The target is a bacterial hemerythrin-like domain-containing protein. Its site combines two loops with neighboring stretches of helix, presenting exposed hydrophobic side chains among charged ones.

Target sequence: MLSSLHKDHLNIARLLDLLKQKLAAIRAEQPISYFLVRDVIDYLREVSDKYHHPKEDLVYDYYLKYRVVEGDVANRLHEEHLKLLEAGTELKEMVEMILMDAVIPLDQFTAKLERFVELQEAHMNYEEGVIFPHLRDSLTEDDWRHLEQNWQNRAIGDPLFGTEVSQHFQALAKRLSLPFNVS

Starting design, a 73-residue minibinder: MSRSERRRVRRIRRKLERLQRLAKEAKGDKKAARKILWQLAALENDPDFEDLSPEDLLALYELWQELEEVVAQ

Folding the sequences together gives this model.
């Protein structure tokens, strides 16, 4: 499961790099596509809510319950996942206002977009640098086998990086040069 | 699709086709590409923008990416 979680982080990092490119374009006084920004935010909110964070929560809740030697520890990851979802929702609302031709100060938008990217990167860096090493050192092969079985009973297809790209994300998939068939 | 929907689709598609034609005529000129990018951005605010077909949307964003590369050189 850790390799699967890491793969998800690599895919998310590609989307965050795209958002950084849009920040750079704005700062160079170039127009950006707010529809593509919305698609990235929609993916990050949808996948975070339905796929990636539930997978992390499953593993981390198991670790806290069955492998922590010092007893009860608050689930900081769940709190961070809620904060990321809230930040993404606020950013989406601003993008929707821009798409509806509302007047939004450009520096207010760039500040919110930059903070969203920073929060996402800080969260992934914390997981990769702190959480995943602890999981790797503490969970046995039997633990991982159990968790993988439990997750496979819940798994859903990724609508952008999976085998089939949903219609919602086809423009984003094209931008990322991902293979997919139209129709 | 209703008659009014077909009219809206034709109107917005015609705008996209004009921008595609302008991009071909620009032949990689940075100033022209920047002007076309601003017109593409304005198209996203057009009330008929969401009536574009998936194929037209892909063509639009392909053009957008091409022009961004011209401006960035």
């Amino acid at each position: 499961m850790l390799s699967s979680l890491h793969k998800d982080h690599l895919n998310i990092a590609r989307l965050l790099d795209l958002l950084k490119q849009k920040l750079a374009a704005i700062r160079a006084e170039q127009p950006i596509s707010y529809f593509l920004v919305r698609d990235v935010i929609d993916y990050l909110r949808e996948v975070s809510d339905k796929y990636h964070h539930p997978k992390e929560d499953l593993v981390y809740d198991y670790y806290l319950k069955y492998r922590v030697v010092e007893g009860d520890v608050a689930n900081r990851l769940h709190e961070e996942h809620l904060k990321l979802l809230e930040a993404g929702t606020e950013l989406k609302e601003m993008v929707e206002m821009i798409l509806m031709d509302a007047v939004i100060p450009l520096d207010q938008f760039t500040a919110k977009l930059e903070r969203f990217v920073e929060l996402q990167e800080a969260h992934m860096n914390y997981e990769e640098g702190v959480i995943f090493p602890h999981l790797r050192d503490s969970l046995t092969e039997d633990d991982w086998r159990h968790l993988e079985q439990n997750w496979q009973n819940r798994a859903i297809g990724d609508p952008l990086f999976g085998t089939e790209v949903s219609q919602h994300f086809q423009a984003l998939a094209k931008r990322l040069s991902l293979p997919f068939n139209v129709s | 699709m209703s008659r009014s929907e077909r009219r809206r689709v034709r109107r917005i598609r015609r705008k996209l086709e004009r921008l595609q034609r302008l991009a071909k005529e620009a032949k990689g000129d940075k100033k022209a590409a920047r002007k076309i990018l601003w017109q593409l951005a304005a198209l996203e605010n057009d009330p008929d923008f969401e009536d574009l077909s998936p194929e037209d949307l892909l063509a639009l964003y392909e053009l957008w990416q091409e022009l961004e590369e011209v401006v960035a050189q």

The binder's second and third helices, and the loop between them, faced the target around P31 to L36, D101 and Q170 to R175. All structures and changes in binding described here were computed, and none was checked by measurement. Each trial was made on the current lead, initially the starting design, and compared with it.

## Trial 1: E44R/F49M

Binder E44, in the second helix, hydrogen-bonded to target S33 and the Y34 backbone and lay against F35, as did binder F49 from the loop. E44R/F49M made the design bind far worse in the prediction and was dropped. The variant could not be placed reliably on the target. Arginine cannot accept hydrogen bonds as glutamate does, and methionine lacks a ring, so either could have been responsible.

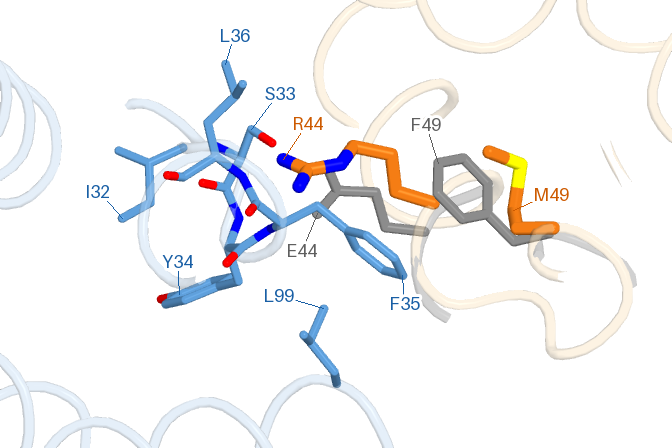
E44R/F49M overlaid on the lead's pose near target S33, Y34 and F35, with old side chains gray, new ones orange and target residues blue. Here and below, any dashes link polar atoms that lie close in one sampled model; the description keeps to bonds found in a majority of the models.

## Trial 2: W38N/E44S

Binder W38, in the second helix, rested on target Q30 and P31, while E44 held S33 and Y34. Under W38N/E44S, predicted affinity fell steeply, and the lead was unchanged. No dependable binding arrangement emerged. Both replacements were smaller, perhaps leaving P31 uncovered and the hydrogen-bond partners out of reach.

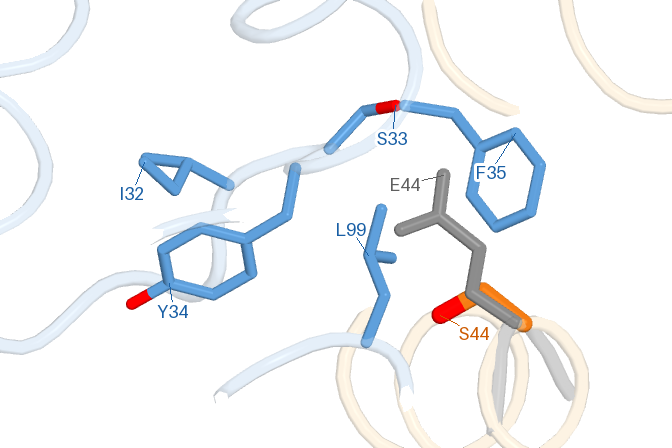
E44S overlaid on the lead's pose near target S33, Y34 and F35.

## Trial 3: E44A/E50I

Binder E44 and the loop residue E50 both touched target F35. Here E44A/E50I sharply lowered computed binding and was discarded. The complex was too uncertain to assign contacts, but alanine could not have supplied the side-chain hydrogen bonds of E44.

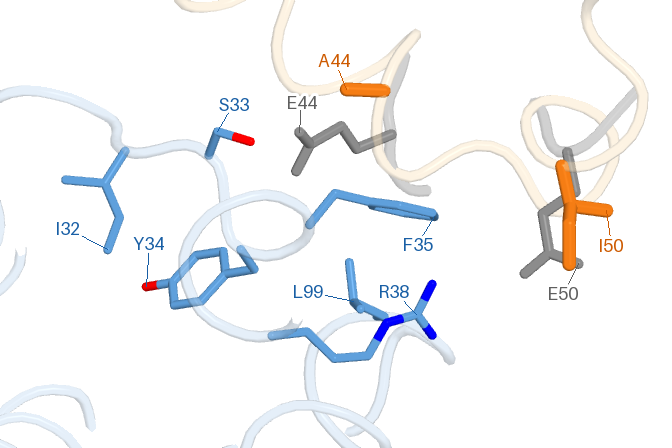
E44A/E50I overlaid on the lead's pose near target S33, F35 and R38.

## Trial 4: E55F

Binder E55, in the third helix, only grazed target V182. E55F left the design binding about the same in the model and was not kept. The new ring settled against V182, as did binder L58. Binder E50 also formed a salt bridge with target R38, and E44 bonded to the F35 backbone. These additions brought no evident benefit, possibly because V182 lay at the interface's edge.

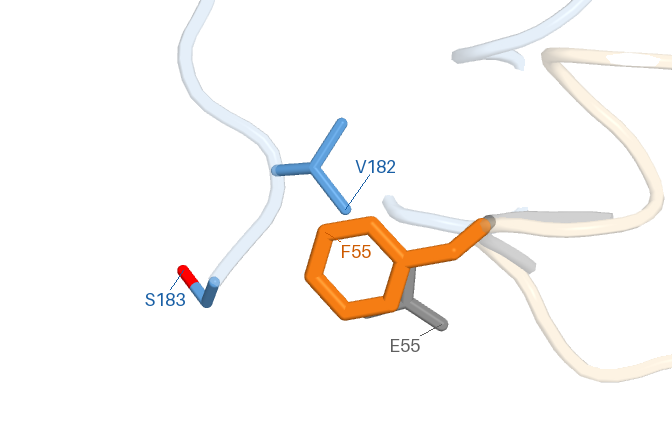
E55F beside target V182 and S183.

## Trial 5: F49V/E50K

Both binder loop residues, F49 and E50, lay against target F35. Under F49V/E50K, expected affinity dropped a long way, so the starting design remained the lead. The binder's position was unresolved. Valine may have been too short to cover F35, and lysine may have been repelled by nearby target R38.

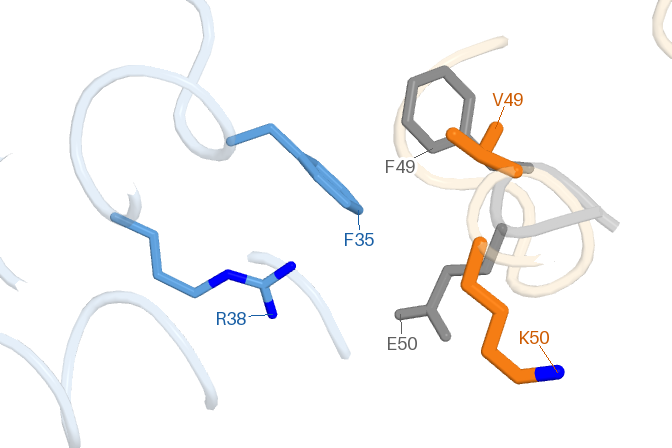
F49V/E50K overlaid on the lead's pose near target F35 and R38.

## Trial 6: N45E/Q65E

Binder N45, in the second helix, hydrogen-bonded to target D101, and Q65, in the third, leaned on target R175. Here N45E/Q65E lowered predicted binding and was set aside. Although the model gave no trustworthy contacts, a carboxylate beside acidic D101 seemed the likelier liability, since one beside R175 should be electrostatically welcome.

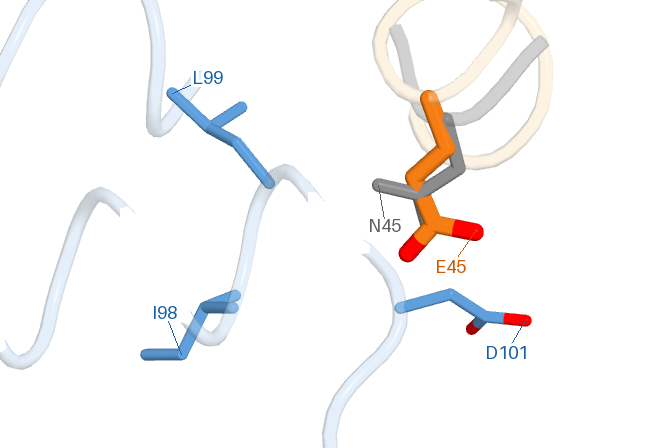
N45E near target I98, L99 and D101.

## Trial 7: F49L/E68K

Binder F49 touched target F35, while E68, late in the third helix, formed salt bridges with target K22 and R175. F49L/E68K was predicted to make the design bind much worse and went no further. No clear docking was found. Lysine probably turned attraction into repulsion, though the lost ring could also have mattered.

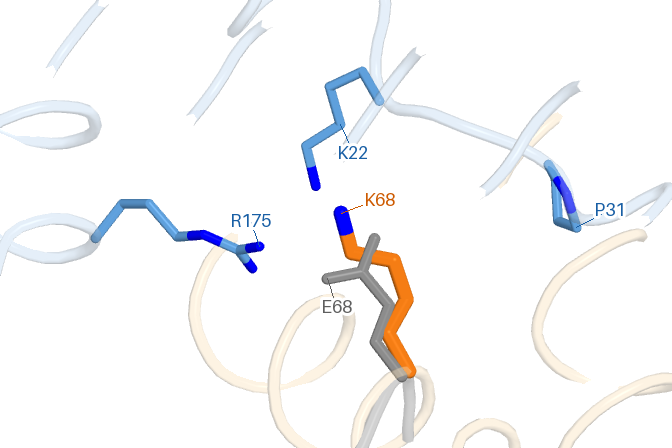
E68K overlaid on the lead's pose near target K22 and R175.

## Trial 8: W38R

Binder W38 covered target Q30 and P31. Under W38R alone, modelled affinity moved far downward, and tryptophan stayed. The variant had no well-defined place on the target. In this design, the broad ring against proline apparently gave support that a flexible, charged side chain could not.

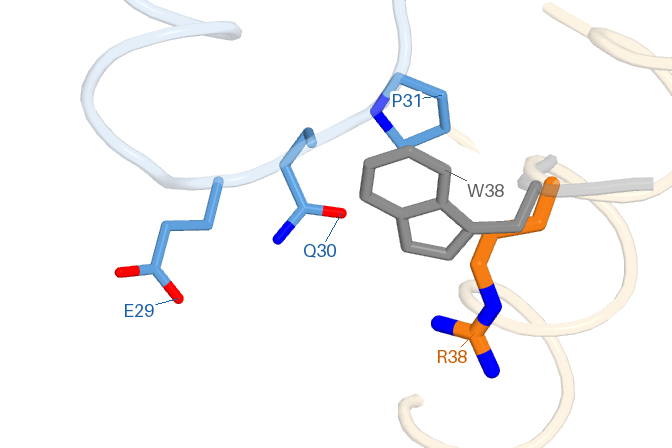
W38R near target E29, Q30 and P31.

## Trial 9: L37M/E50P

Binder L37, in the second helix, touched target P31, and E50 touched F35. Here L37M/E50P greatly raised predicted binding, and the variant became the current lead.

M37 stayed on P31, while P50 made no lasting target contact. Binder L57 now met target A171, and binder Y61 lay against F35 and hydrogen-bonded to its backbone. The bonds from binder E44 to the Y34 backbone and N45 to D101 disappeared, as did the packing of binder E62 on target K174. Proline may have stiffened the loop and reseated the third helix, but its effect could not be separated from methionine's.

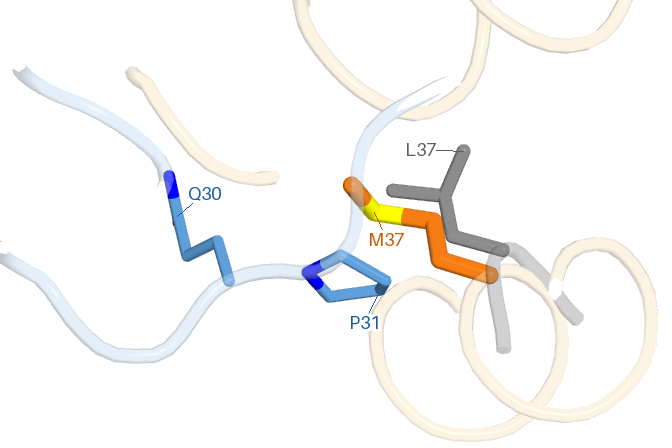
L37M beside target Q30 and P31.

## Trial 10: N45K/P54Q

Binder N45 now only brushed target I98, L99 and D101, and P54, early in the third helix, skimmed Q167, Q170 and A171. N45K/P54Q made the design bind better in the prediction and was carried forward.

K45 lay against D101, while Q54 met Q167 and hydrogen-bonded to the backbone of Q170 and A171. Both changes plausibly helped: lysine complemented an acidic neighbor, and glutamine offered hydrogen bonding that proline's side chain could not.

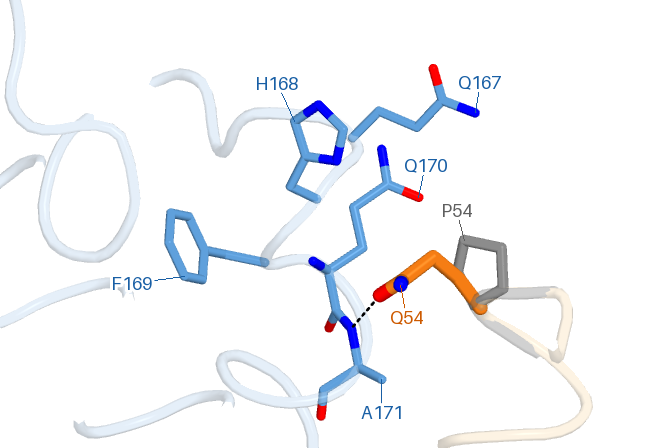
P54Q beside target Q167, Q170 and A171.

## Trial 11: E44T/K45E

Binder E44 still bonded to target S33 and touched F35, with K45 against D101. Under E44T/K45E, computed affinity declined sharply, and the pair was rejected. The binding geometry could not be established. Threonine shortened the reach toward S33, and glutamate again put like charges together at D101, either of which might explain the loss.

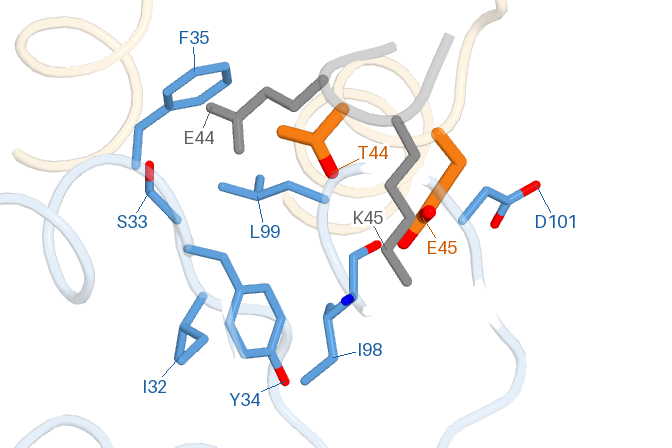
E44T/K45E overlaid on the lead's pose near target S33, F35 and D101.

## Trial 12: E17Q/W38R

Binder E17, in the first helix, had no persistent target contact, and W38 rested on P31. Here E17Q/W38R kept predicted binding roughly steady, leaving the lead in place.

Q17 remained uninvolved, the new arginine scarcely reached P31, and binder R34 lost its hydrogen bond to the target E29 backbone. The contrast with trial 8 suggested that the remodelled interface depended less on tryptophan, although a contribution from E17Q could not be excluded.

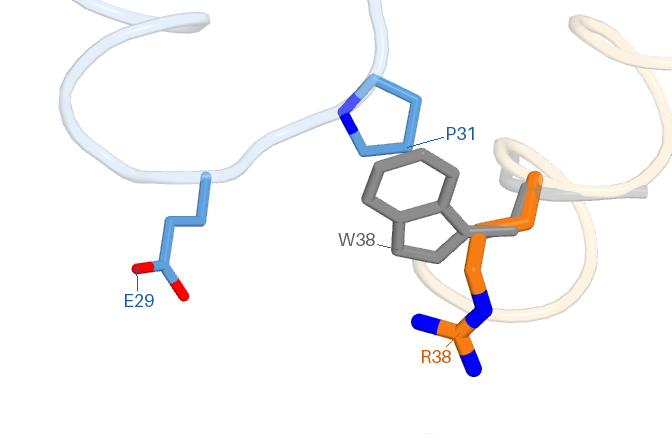
W38R beside target E29 and P31.

## Trial 13: W38F/D56E

Binder W38 lay on target P31, whereas D56, in the third helix, had no regular partner on the target. With W38F/D56E, the design was expected to bind essentially no differently, and neither substitution was retained. F38 preserved the P31 contact and E56 gained none, consistent with a smaller ring being sufficient in this lead.

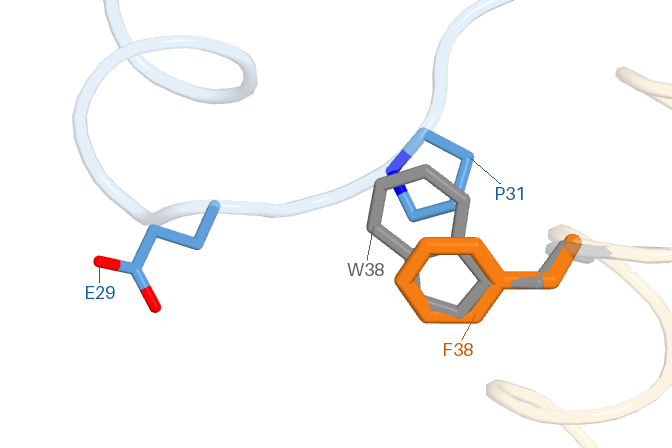
W38F beside target E29 and P31.

## Trial 14: F49Y/Q54R

Binder F49 touched target F35, and Q54 met Q167 and bonded to the Q170 and A171 backbone. Under F49Y/Q54R, predicted affinity fell substantially, so the lead stood.

Y49 kept F35 and R54 kept Q167, but the arginine bonded to the S183 backbone instead. Binder M37 lost target Q30, L60 lost F35, and R34 lost E29. New salt bridges, from binder K45 to D101 and E62 to K174, did not compensate. Losing glutamine's backbone bonds was a plausible cause, though tyrosine's added hydroxyl may also have disturbed the fit.

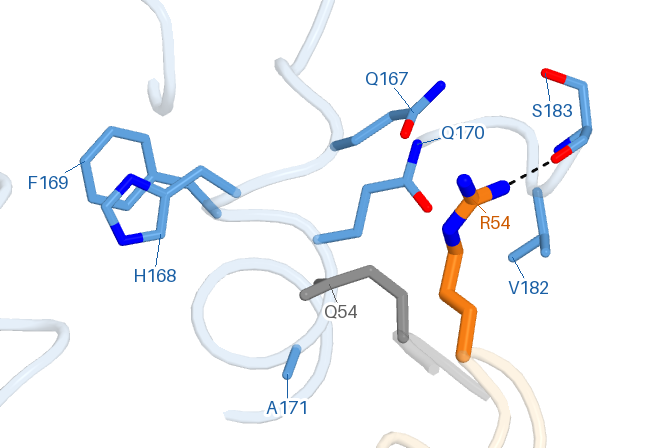
Q54R among target Q167, Q170, A171 and S183.

## Trial 15: K45N/Q54D

Binder K45 lay against target D101, and Q54 engaged Q167, Q170 and A171. Here K45N/Q54D lowered modelled binding by a wide margin and was not adopted. Both shorter side chains made only glancing contact with their former partners. This supported the reading of trial 10, that reach and polar complementarity mattered, again without separating the positions.

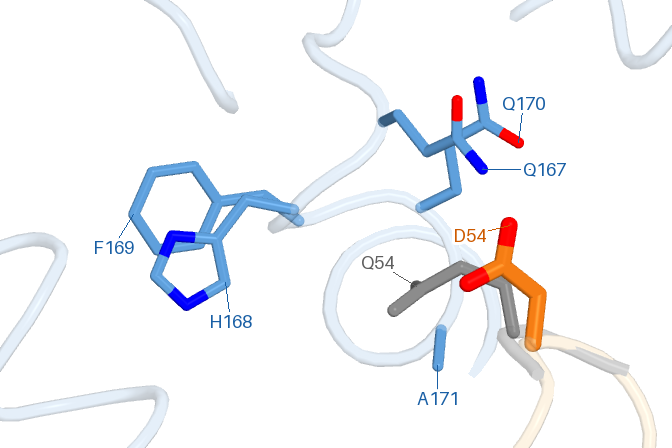
Q54D near target Q167, Q170 and A171.

## Trial 16: L58A

Binder L58, in the third helix, sat against target A171 and K174. L58A made the design bind better by computation and became the current lead.

Alanine kept both contacts. Binder E44 gained a hydrogen bond to the F35 backbone, and K45 reached L99 and formed a salt bridge with D101, while Q54 lost Q167 and L60 lost F35. This single substitution suggested that less bulk let the helices settle more favorably.

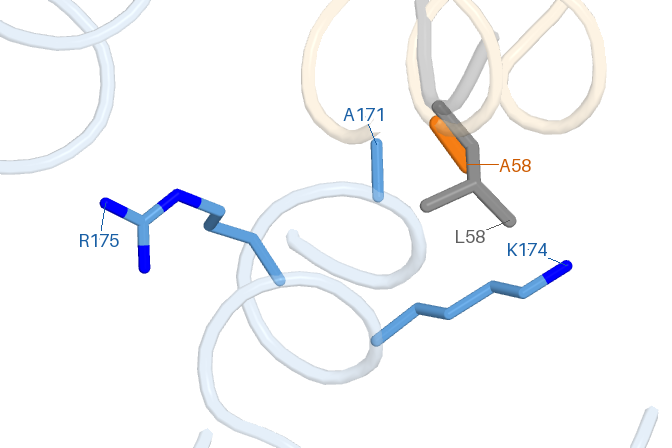
L58A beside target A171 and K174.

## Trial 17: Y61R/Q65M

Binder Y61, in the third helix, touched target F35, L36, A171 and R175 and hydrogen-bonded to D39 and the F35 backbone. Binder Q65 leaned on R175. Under Y61R/Q65M, expected affinity moved far downward, and the lead was retained.

R61 formed a salt bridge with D39 but lost R175 and the backbone bond, while M65 touched K174 and R175. Binder Q54 lost its backbone bonds and K45 left L99, despite added contacts from binder W38, L60 and W64. Arginine probably filled this partly hydrophobic site less well than tyrosine, though methionine may have shared the blame.

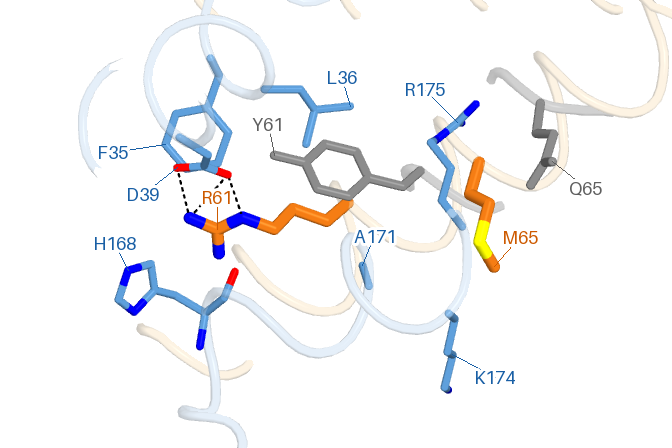
Y61R/Q65M among target F35, L36, D39, K174 and R175.

## Trial 18: E44S/Q65L

Binder E44 bonded to target S33 and the backbone of Y34 and F35, and Q65 touched R175. Here E44S/Q65L cut predicted binding heavily and was dropped. No credible complex was obtained. Serine was probably too short to maintain those bonds, although leucine also removed a polar group beside R175.

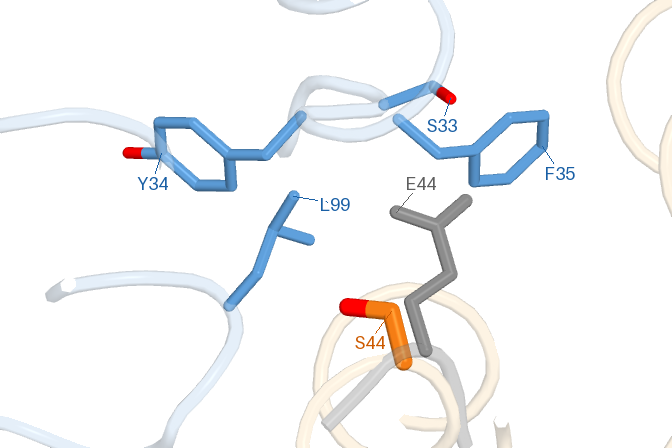
E44S overlaid on the lead's pose near target S33, Y34 and F35.

## What the target favors

The best design was the lead from trial 16, carrying L37M/N45K/E50P/P54Q/L58A. It was predicted to bind far better than the start, with a confidently modelled interface.

Final sequence: MSRSERRRVRRIRRKLERLQRLAKEAKGDKKAARKIMWQLAALEKDPDFPDLSQEDLAALYELWQELEEVVAQ

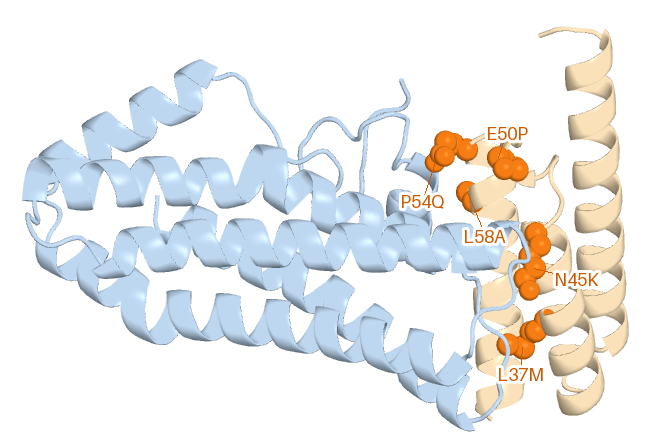
The final complex, with the target pale blue, the binder pale orange and side chains that differ from the start as orange spheres.

The predictions favored a binder built around target S33 to L36, with glutamate at binder position 44 for hydrogen bonding, phenylalanine at 49 against F35, and tyrosine at 61 reaching across to D39 and A171. Every variant replacing one of these fared far worse, although each also carried a second substitution.

Around that core, they favored lysine at binder 45 beside target D101, glutamine at 54 for the Q170 and A171 backbone, and a small alanine at 58. Methionine at 37 and proline at 50 were supported as a pair. An aromatic residue at 38 suited target P31, mattering most in the starting design, while glutamine at 65 and glutamate at 68 suited the basic patch of target R175 and K22.

The models argued against shortening binder residue 44, adding bulk back at 58, or placing an acid beside target D101 or a base beside K22. Extra peripheral packing on target V182 offered no evident gain, and new salt bridges did not rescue variants that lost their hydrogen bonds to the target backbone.